Interviewer: The surface this nanobody covers combines helix, strand and loop residues on a bacterial 4Fe-4S ferredoxin-type domain-containing protein.

The target is: MAGHVTFLEERCKGCELCLSVCPRHIIVMRAETNAKGYHPATVERMDECTGCASCARMCPDSVITVERG

The starting binder is: QVQLVESGGGVVQPGRSLRLSCAASGSLSNLVLMGWYRQAPGKQRELVASIHVKYGHTNYADSVKGRFTISRDNSKNTMYLQMNSLKPEDTAVYYCYALLRDYYYDGYYYYTIYWGQGTQVTVSS

Computed backbone of the complex, before any changes:
């Protein structure tokens, strides 16, 4: 059940809510800001993603897309 | 390190209310989110509510929207969950959690989650 997640980082407002719902704890925030001045979310260990989509459901700005292989 | 102590659980009749508290102590300067998960027997732990410490944004599971309210008292480092119109389906162990920004490495901020020990909420006739 391999998953893959994509973040629209330039739309992310850095709210950090997605971190609280990832069961594998693979979501991190970039220290470098996007064009709007926010620290966007991304994933560092994509091979651990299960494709559960909890992060996408949580995101108030709808910047997360989840796919399953 | 961070310690979370829950209180306020109990047994109540359907339609009644409970208020859960979670007192946070320890090194809290990097505290990002606090919230509540619950776990009913034989089920996976599920998110109930969360609140962003700095910005105050709240989020709720669909099953509790309109009935539960999360709030935080910054002066006491205490988070509350007001649970109104309780239903038997709300019966579970409720866990307080806290998300902290832990460290910086190679361009990323990394986070750690701390959990409380849980408090039982039982809604039955």
């Amino acid at each position: 059940m391999a998953g893959h997640v994509t973040f629209l980082e330039e739309r992310c407002k850095g709210c950090e809510l997605c971190l609280s719902v990832c069961p594998r704890h693979i979501i991190v925030m970039r220290a470098e800001t996007n064009a709007k001045g926010y620290h966007p979310a991304t994933v560092e260990r994509m091979d651990e993603c299960t494709g559960c989509a909890s992060c996408a459901r949580m995101c108030p700005d709808s910047v997360i897309t989840v796919e399953r292989g | 390190q961070v310690q979370l102590v829950e209180s306020g659980g109990g047994v109540v009749q359907p339609g009644r209310s409970l208020r859960l508290s979670c007192a946070a102590s320890g090194s809290l300067s990097n505290l990002v989110l606090m919230g509540w998960y619950r776990q009913a027997p034989g089920k996976q732990r599920e998110l109930v509510a969360s609140i962003h410490v700095k910005y105050g944004h709240t989020n709720y599971a669909d099953s509790v929207k309109g009935r539960f309210t999360i709030s935080r008292d910054n002066s006491k480092n205490t988070m509350y969950l007001q649970m109104n119109s309780l239903k038997p389906e709300d019966t579970a162990v409720y866990y307080c959690y806290a998300l902290l920004r832990d460290y910086y490495y190679d361009g990323y901020y990394y986070y750690t989650i701390y959990w409380g020990q849980g408090t039982q909420v039982t809604v039955s006739s």

How do they meet?

Designer: Binder CDR3 runs along target V28 to A31, while CDR1 and CDR2 gather around target C15 to S20. Numbering is sequential along each chain. All structures and binding changes here are computed, with none measured. Each design edits the parent, the best binder so far.

Interviewer: What happens with L33I, N59L and Y108G?

Designer: Binder L33 touches target L17 and S20, N59 meets target M58, and Y108 covers target V28, R30 and T42. The design comes out behind in the prediction, without a reliable pose. Glycine removes a broad aromatic surface, a plausible cost.

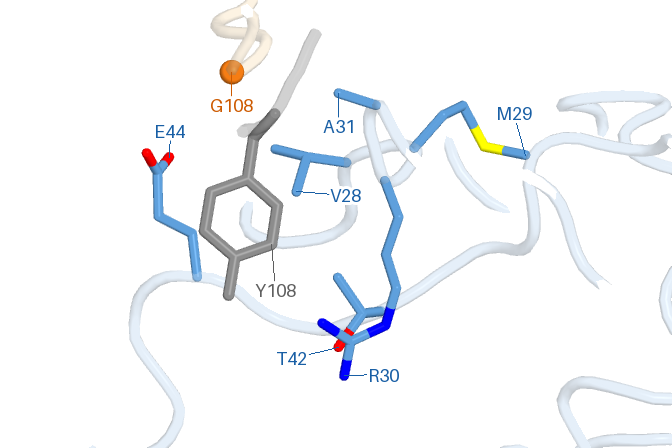
Y108G near target V28, R30 and T42, with the old side chain gray, the new orange and the target blue. Here and below, any dashes link polar atoms that lie close in one sampled model; the text follows the consensus of the predictions, so the two can differ.

Interviewer: And H57Y, G107D, Y110S and T112S?

Designer: H57 grazes target C15, G107 forms a backbone hydrogen bond with target A31, Y110 hydrogen-bonds to target E44, and T112 has no steady partner. These edits are predicted to weaken binding. The new contacts are uncertain, but serine may be too short to reach E44.

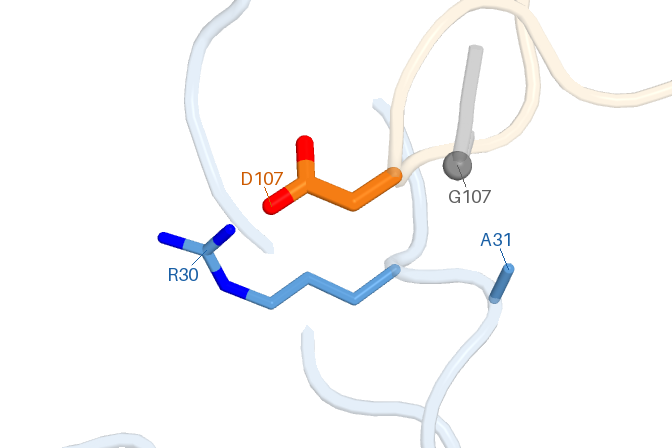
G107D beside target R30 and A31.

Interviewer: How about S50P, Y97V, Y108D and Y109L?

Designer: S50 brushes target L17, Y97 meets target S20, and Y108 and Y109 line the target strand. In the prediction this falls behind, with no dependable placement. Losing two neighboring rings probably strips packing from the strand.

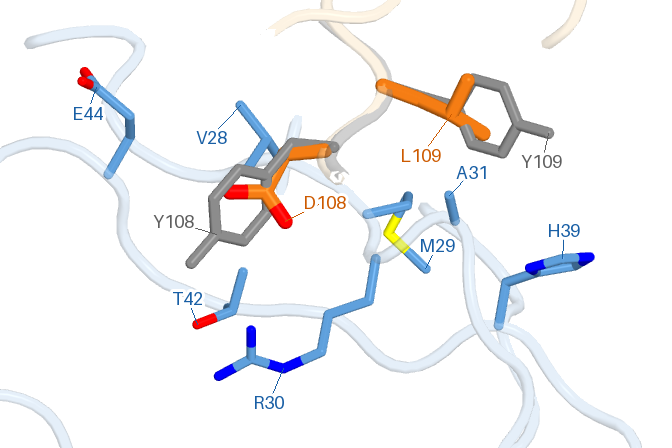
Y108D and Y109L along target V28 to A31.

Interviewer: What about N59T, L99I, D106G and I113P?

Designer: N59, L99 and I113 touch target M58, L19 and H25 respectively, while D106 has no steady contact. The set is predicted to strengthen binding and becomes the parent. Those contacts persist, and T59 adds target L17. Binder L33 gains target L19 and Y108 gains target E44, though Y111 stops packing against target E16. Threonine's methyl may suit the hydrophobic patch, while glycine and proline may help shape CDR3.

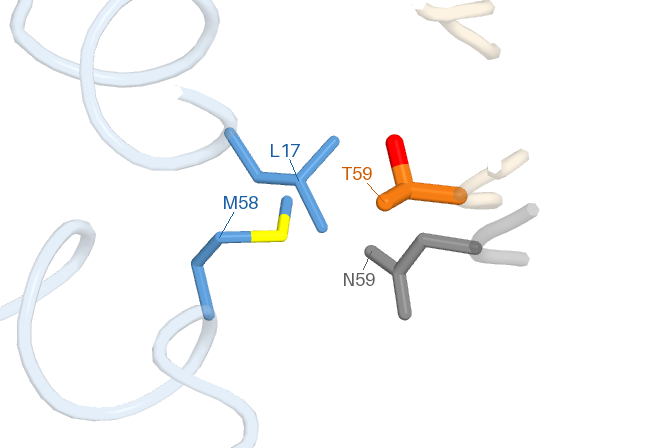
N59T beside target L17 and M58.

Interviewer: Where do S50Y, Y97H and G107R lead?

Designer: S50 now hydrogen-bonds to target S20, Y97 rests against that serine, and G107 pairs with target A31. The design comes out far behind in the prediction. Its pose is unresolved, but large side chains may crowd the two small sites.

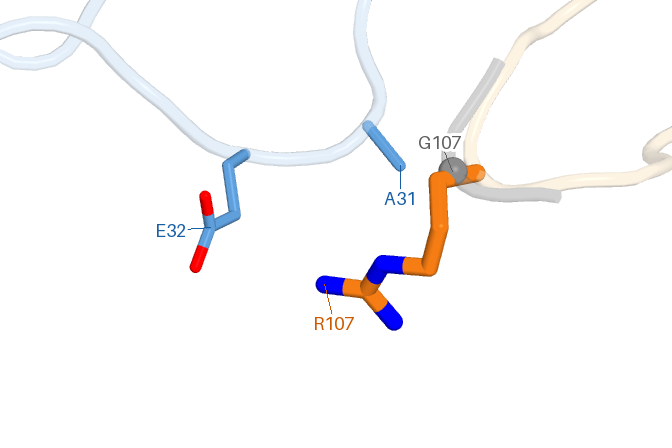
G107R near target A31 and E32.

Interviewer: And Y97E, G107R and Y108P?

Designer: The parent residues touch target S20, A31 and the strand around R30, respectively. This is predicted to weaken binding greatly, leaving no trustworthy pose. Proline removes the aromatic ring and could distort the backbone pairing on either side.

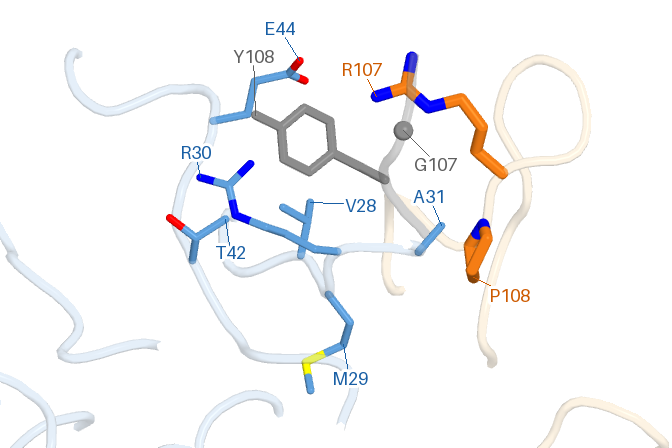
Y108P and G107R laid onto the parent's pose, near target V28 to A31.

Interviewer: What of Y104R, Y109L, Y110K and Y111Q?

Designer: Y104 and Y109 touch target A31, while Y110 and Y111 hydrogen-bond to target E44 and E16 respectively. The prediction puts it well behind, with contacts undetermined. Removing four tyrosines probably sacrifices too much packing, even if lysine could attract E44.

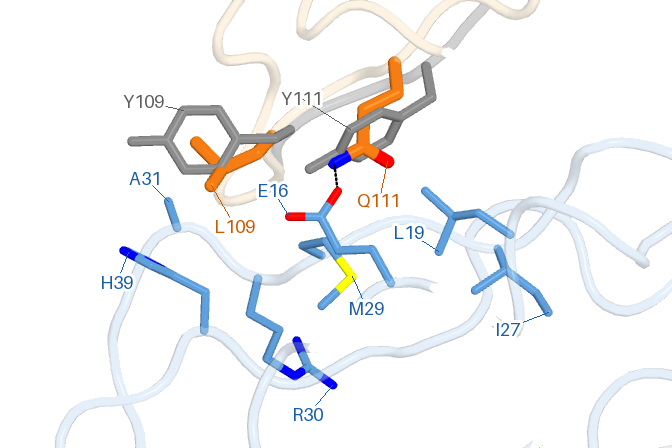
Y109L and Y111Q near target E16, L19, M29 and A31.

Interviewer: How do S50E, Y97R, Y108L and Y109V fare?

Designer: The first two positions contact target S20, and the others follow the strand. These edits are predicted to weaken binding sharply. No clear pose emerges. Aliphatic side chains may replace flat rings poorly, and charges near S20 may be costly to bury.

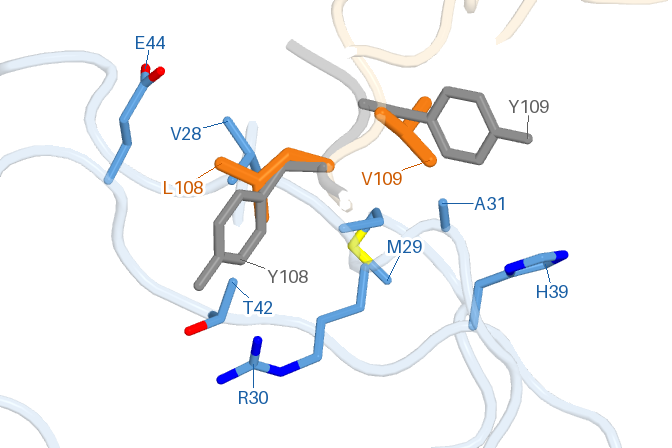
Y108L and Y109V near target V28, R30 and A31.

Interviewer: And Y55S, G56D and Y104K?

Designer: Y55 and G56 in CDR2 lack steady partners, and Y104 touches target A31. This design comes out ahead in the prediction and is carried forward. K104 still meets A31, perhaps through its hydrocarbon stem, while S55 and D56 make no lasting contact. Binder Y108 loses its hydrogen bond to target R30. The contacts don't explain the gain.

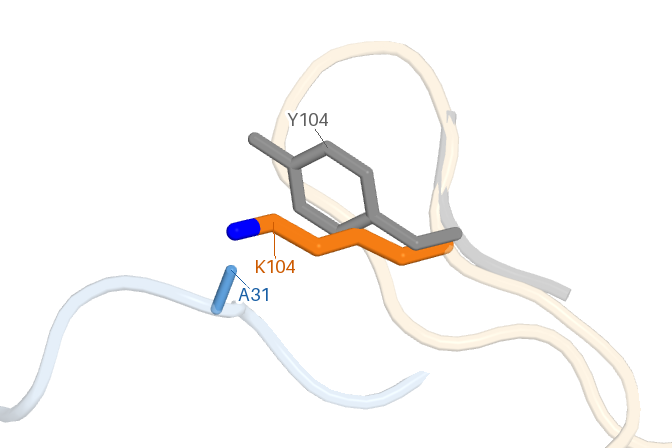
Y104K beside target A31.

Interviewer: What follows from L33R, Y108T, Y110E and P113H?

Designer: L33 sits against target L19 and S20, both tyrosines touch target V28 and E44, and P113 meets target H25. It lands far behind in the prediction, without a settled pose. Glutamate may repel E44, and arginine probably suits the leucine contact poorly.

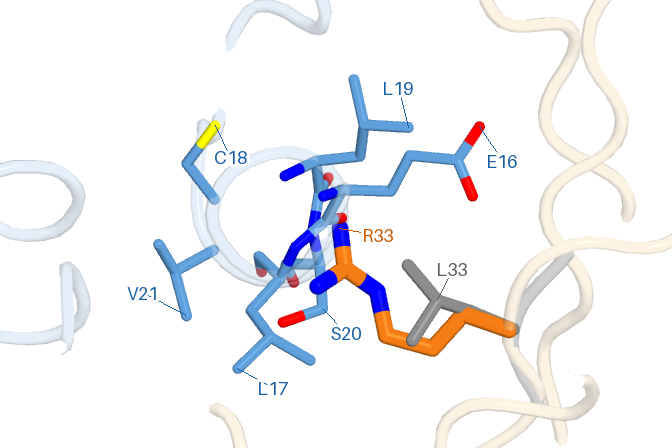
L33R laid onto the parent's pose, near target L17, L19 and S20.

Interviewer: Consider L33Q, S50D, R101Y and Y110L.

Designer: L33 contacts the target helix, where S50 grazes target S20. R101 forms a salt bridge with target E16, and Y110 bonds to target E44. Together they are predicted to weaken binding substantially. The arrangement is uncertain, but tyrosine lacks arginine's charge and leucine lacks a hydroxyl, so both glutamates may lose partners.

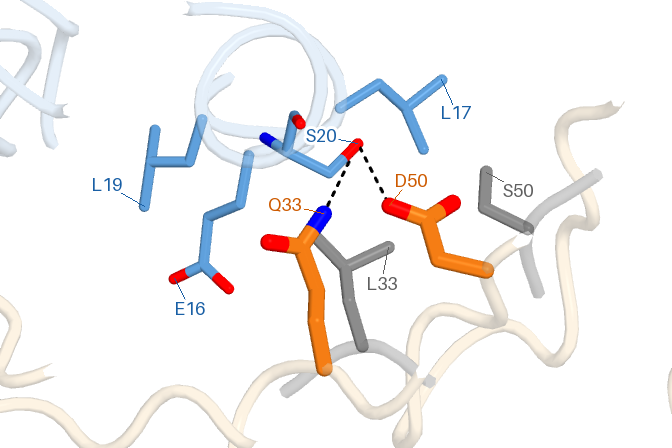
L33Q and S50D near target L17, L19 and S20.

Interviewer: What about H57Y, T58L, Y97M and Y103D?

Designer: H57 now rests on target L17, Y97 only brushes target S20, and T58 and Y103 have no steady contacts. The combination is predicted to strengthen binding and becomes the parent. Y57 keeps L17, while the other three have no steady partners. Binder Y111 gains packing against target E16 and V28, although R101 loses its salt bridge. A larger ring on L17 or a better seated Y111 could explain it, but no edit is isolated.

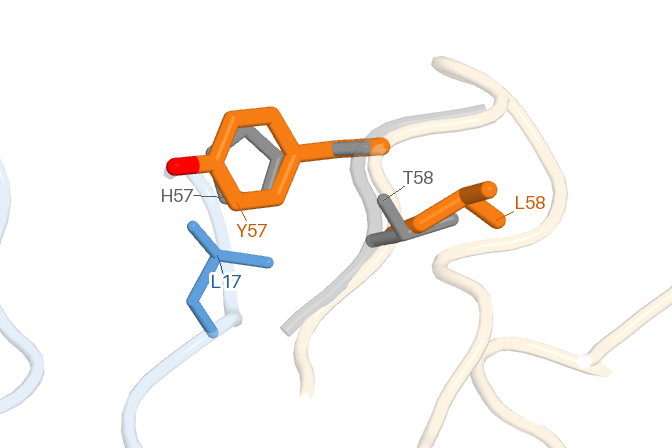
H57Y and T58L with target L17.

Interviewer: And V32Y, H52E and Y108W?

Designer: V32 touches target E16, H52 hydrogen-bonds to E16 and the target C15 backbone, and Y108 covers the strand. This comes out far behind in the prediction, with no reliable geometry. Glutamate could repel E16, and the bigger rings may not fit.

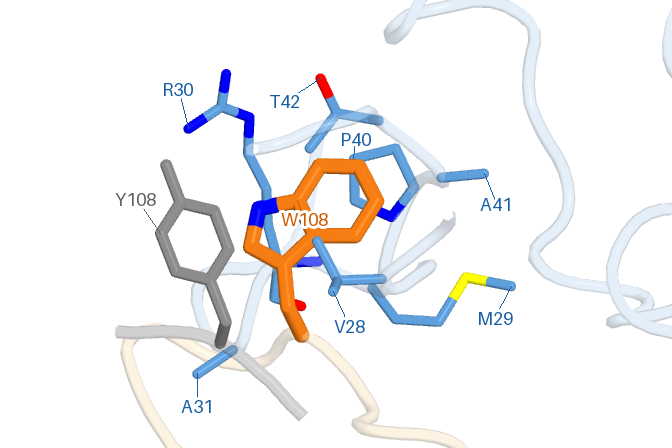
Y108W laid onto the parent's pose, near target V28, R30 and T42.

Interviewer: How about M34E, K104Y, G106D and P113K?

Designer: M34 and G106 lack steady contacts, while K104 meets target A31 and P113 meets target H25. The edits are predicted to weaken binding markedly, and the pose is unclear. Two restore starting residues, so suspicion falls more on M34E, which may put charge in the nanobody's core, and P113K, which may loosen CDR3.

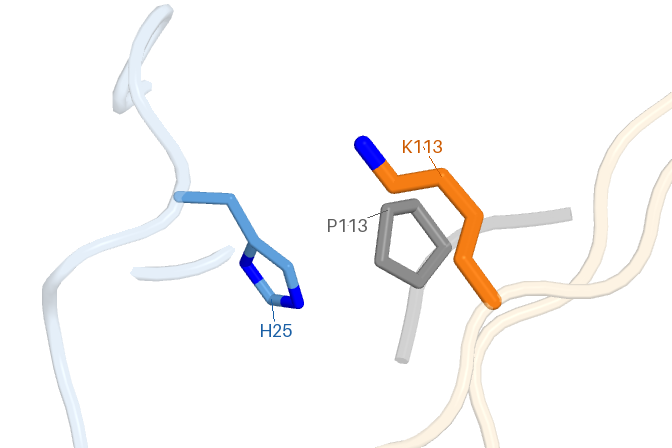
P113K beside target H25.

Interviewer: What happens with Y57R, G107H, Y108H and Y111V?

Designer: Y57 touches target L17, G107 and Y108 follow target V28 to A31, and Y111 spans target E16, L19, V28 and M29. The prediction leaves this far behind, with no firm placement. Valine probably cannot bridge helix and strand as tyrosine does.

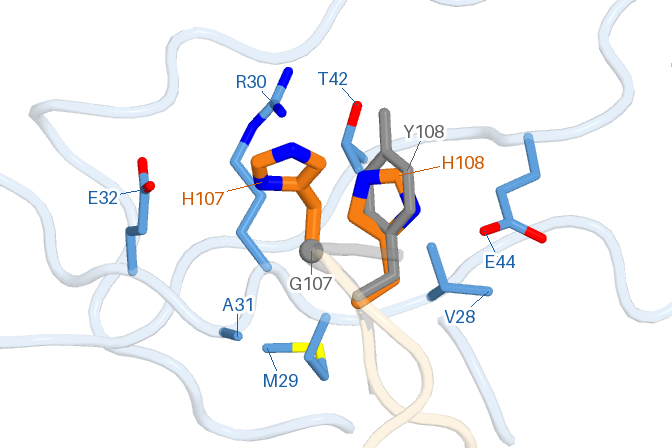
Y108H and G107H near target V28, R30 and A31.

Interviewer: And V32G, Y57V, K104G and Y111Q?

Designer: The first three touch target E16, L17 and A31 respectively, and Y111 makes that bridge. This is predicted to weaken binding severely. New contacts can't be assigned, but shrinking four contacting side chains likely leaves gaps.

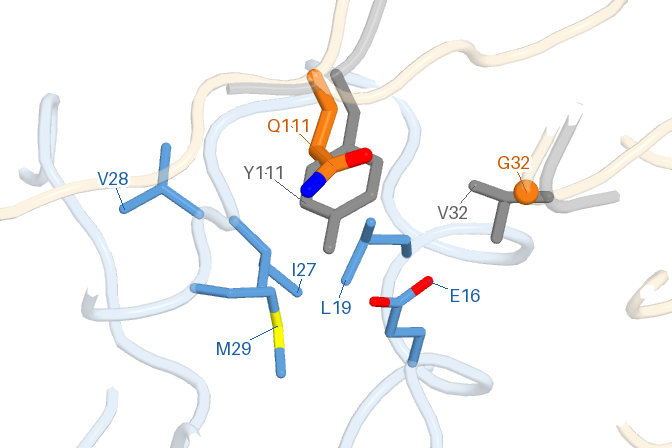
Y111Q and V32G near target E16, L19 and M29.

Interviewer: Which design is best overall?

Designer: The one carrying Y55S, G56D, H57Y, T58L, N59T, Y97M, L99I, Y103D, Y104K, D106G and I113P. It comes out far ahead of the start in the prediction, with a confidently modelled interface.

Its sequence is: QVQLVESGGGVVQPGRSLRLSCAASGSLSNLVLMGWYRQAPGKQRELVASIHVKSDYLTYADSVKGRFTISRDNSKNTMYLQMNSLKPEDTAVYYCMAILRDDKYGGYYYYTPYWGQGTQVTVSS

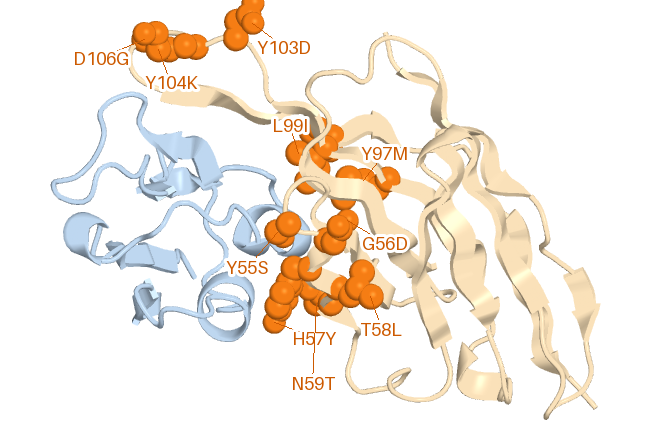
The final complex, with the target pale blue, the binder pale orange and the changed side chains as orange spheres.

Interviewer: So what does this target want from a binder?

Designer: The predictions favor binder G107 followed by tyrosines at 108 to 111. This stretch pairs its backbone with target M29 and A31, lays rings across the strand, and hydrogen-bonds to target E16 and E44. Around the helix, they favor hydrophobic surfaces at binder V32, L33, Y57 and I99, with hydrogen bonds from H52 and framework Y37. Compact T59 and P113 cover target M58 and H25, while binder positions 55, 56, 58, 97, 103 and 104 tolerate some change.

They disfavor designs that replace those four tyrosines, enlarge binder positions 50 or 107, or put acids opposite the target's glutamates. Because every edit comes in a group, each single-position preference remains an inference.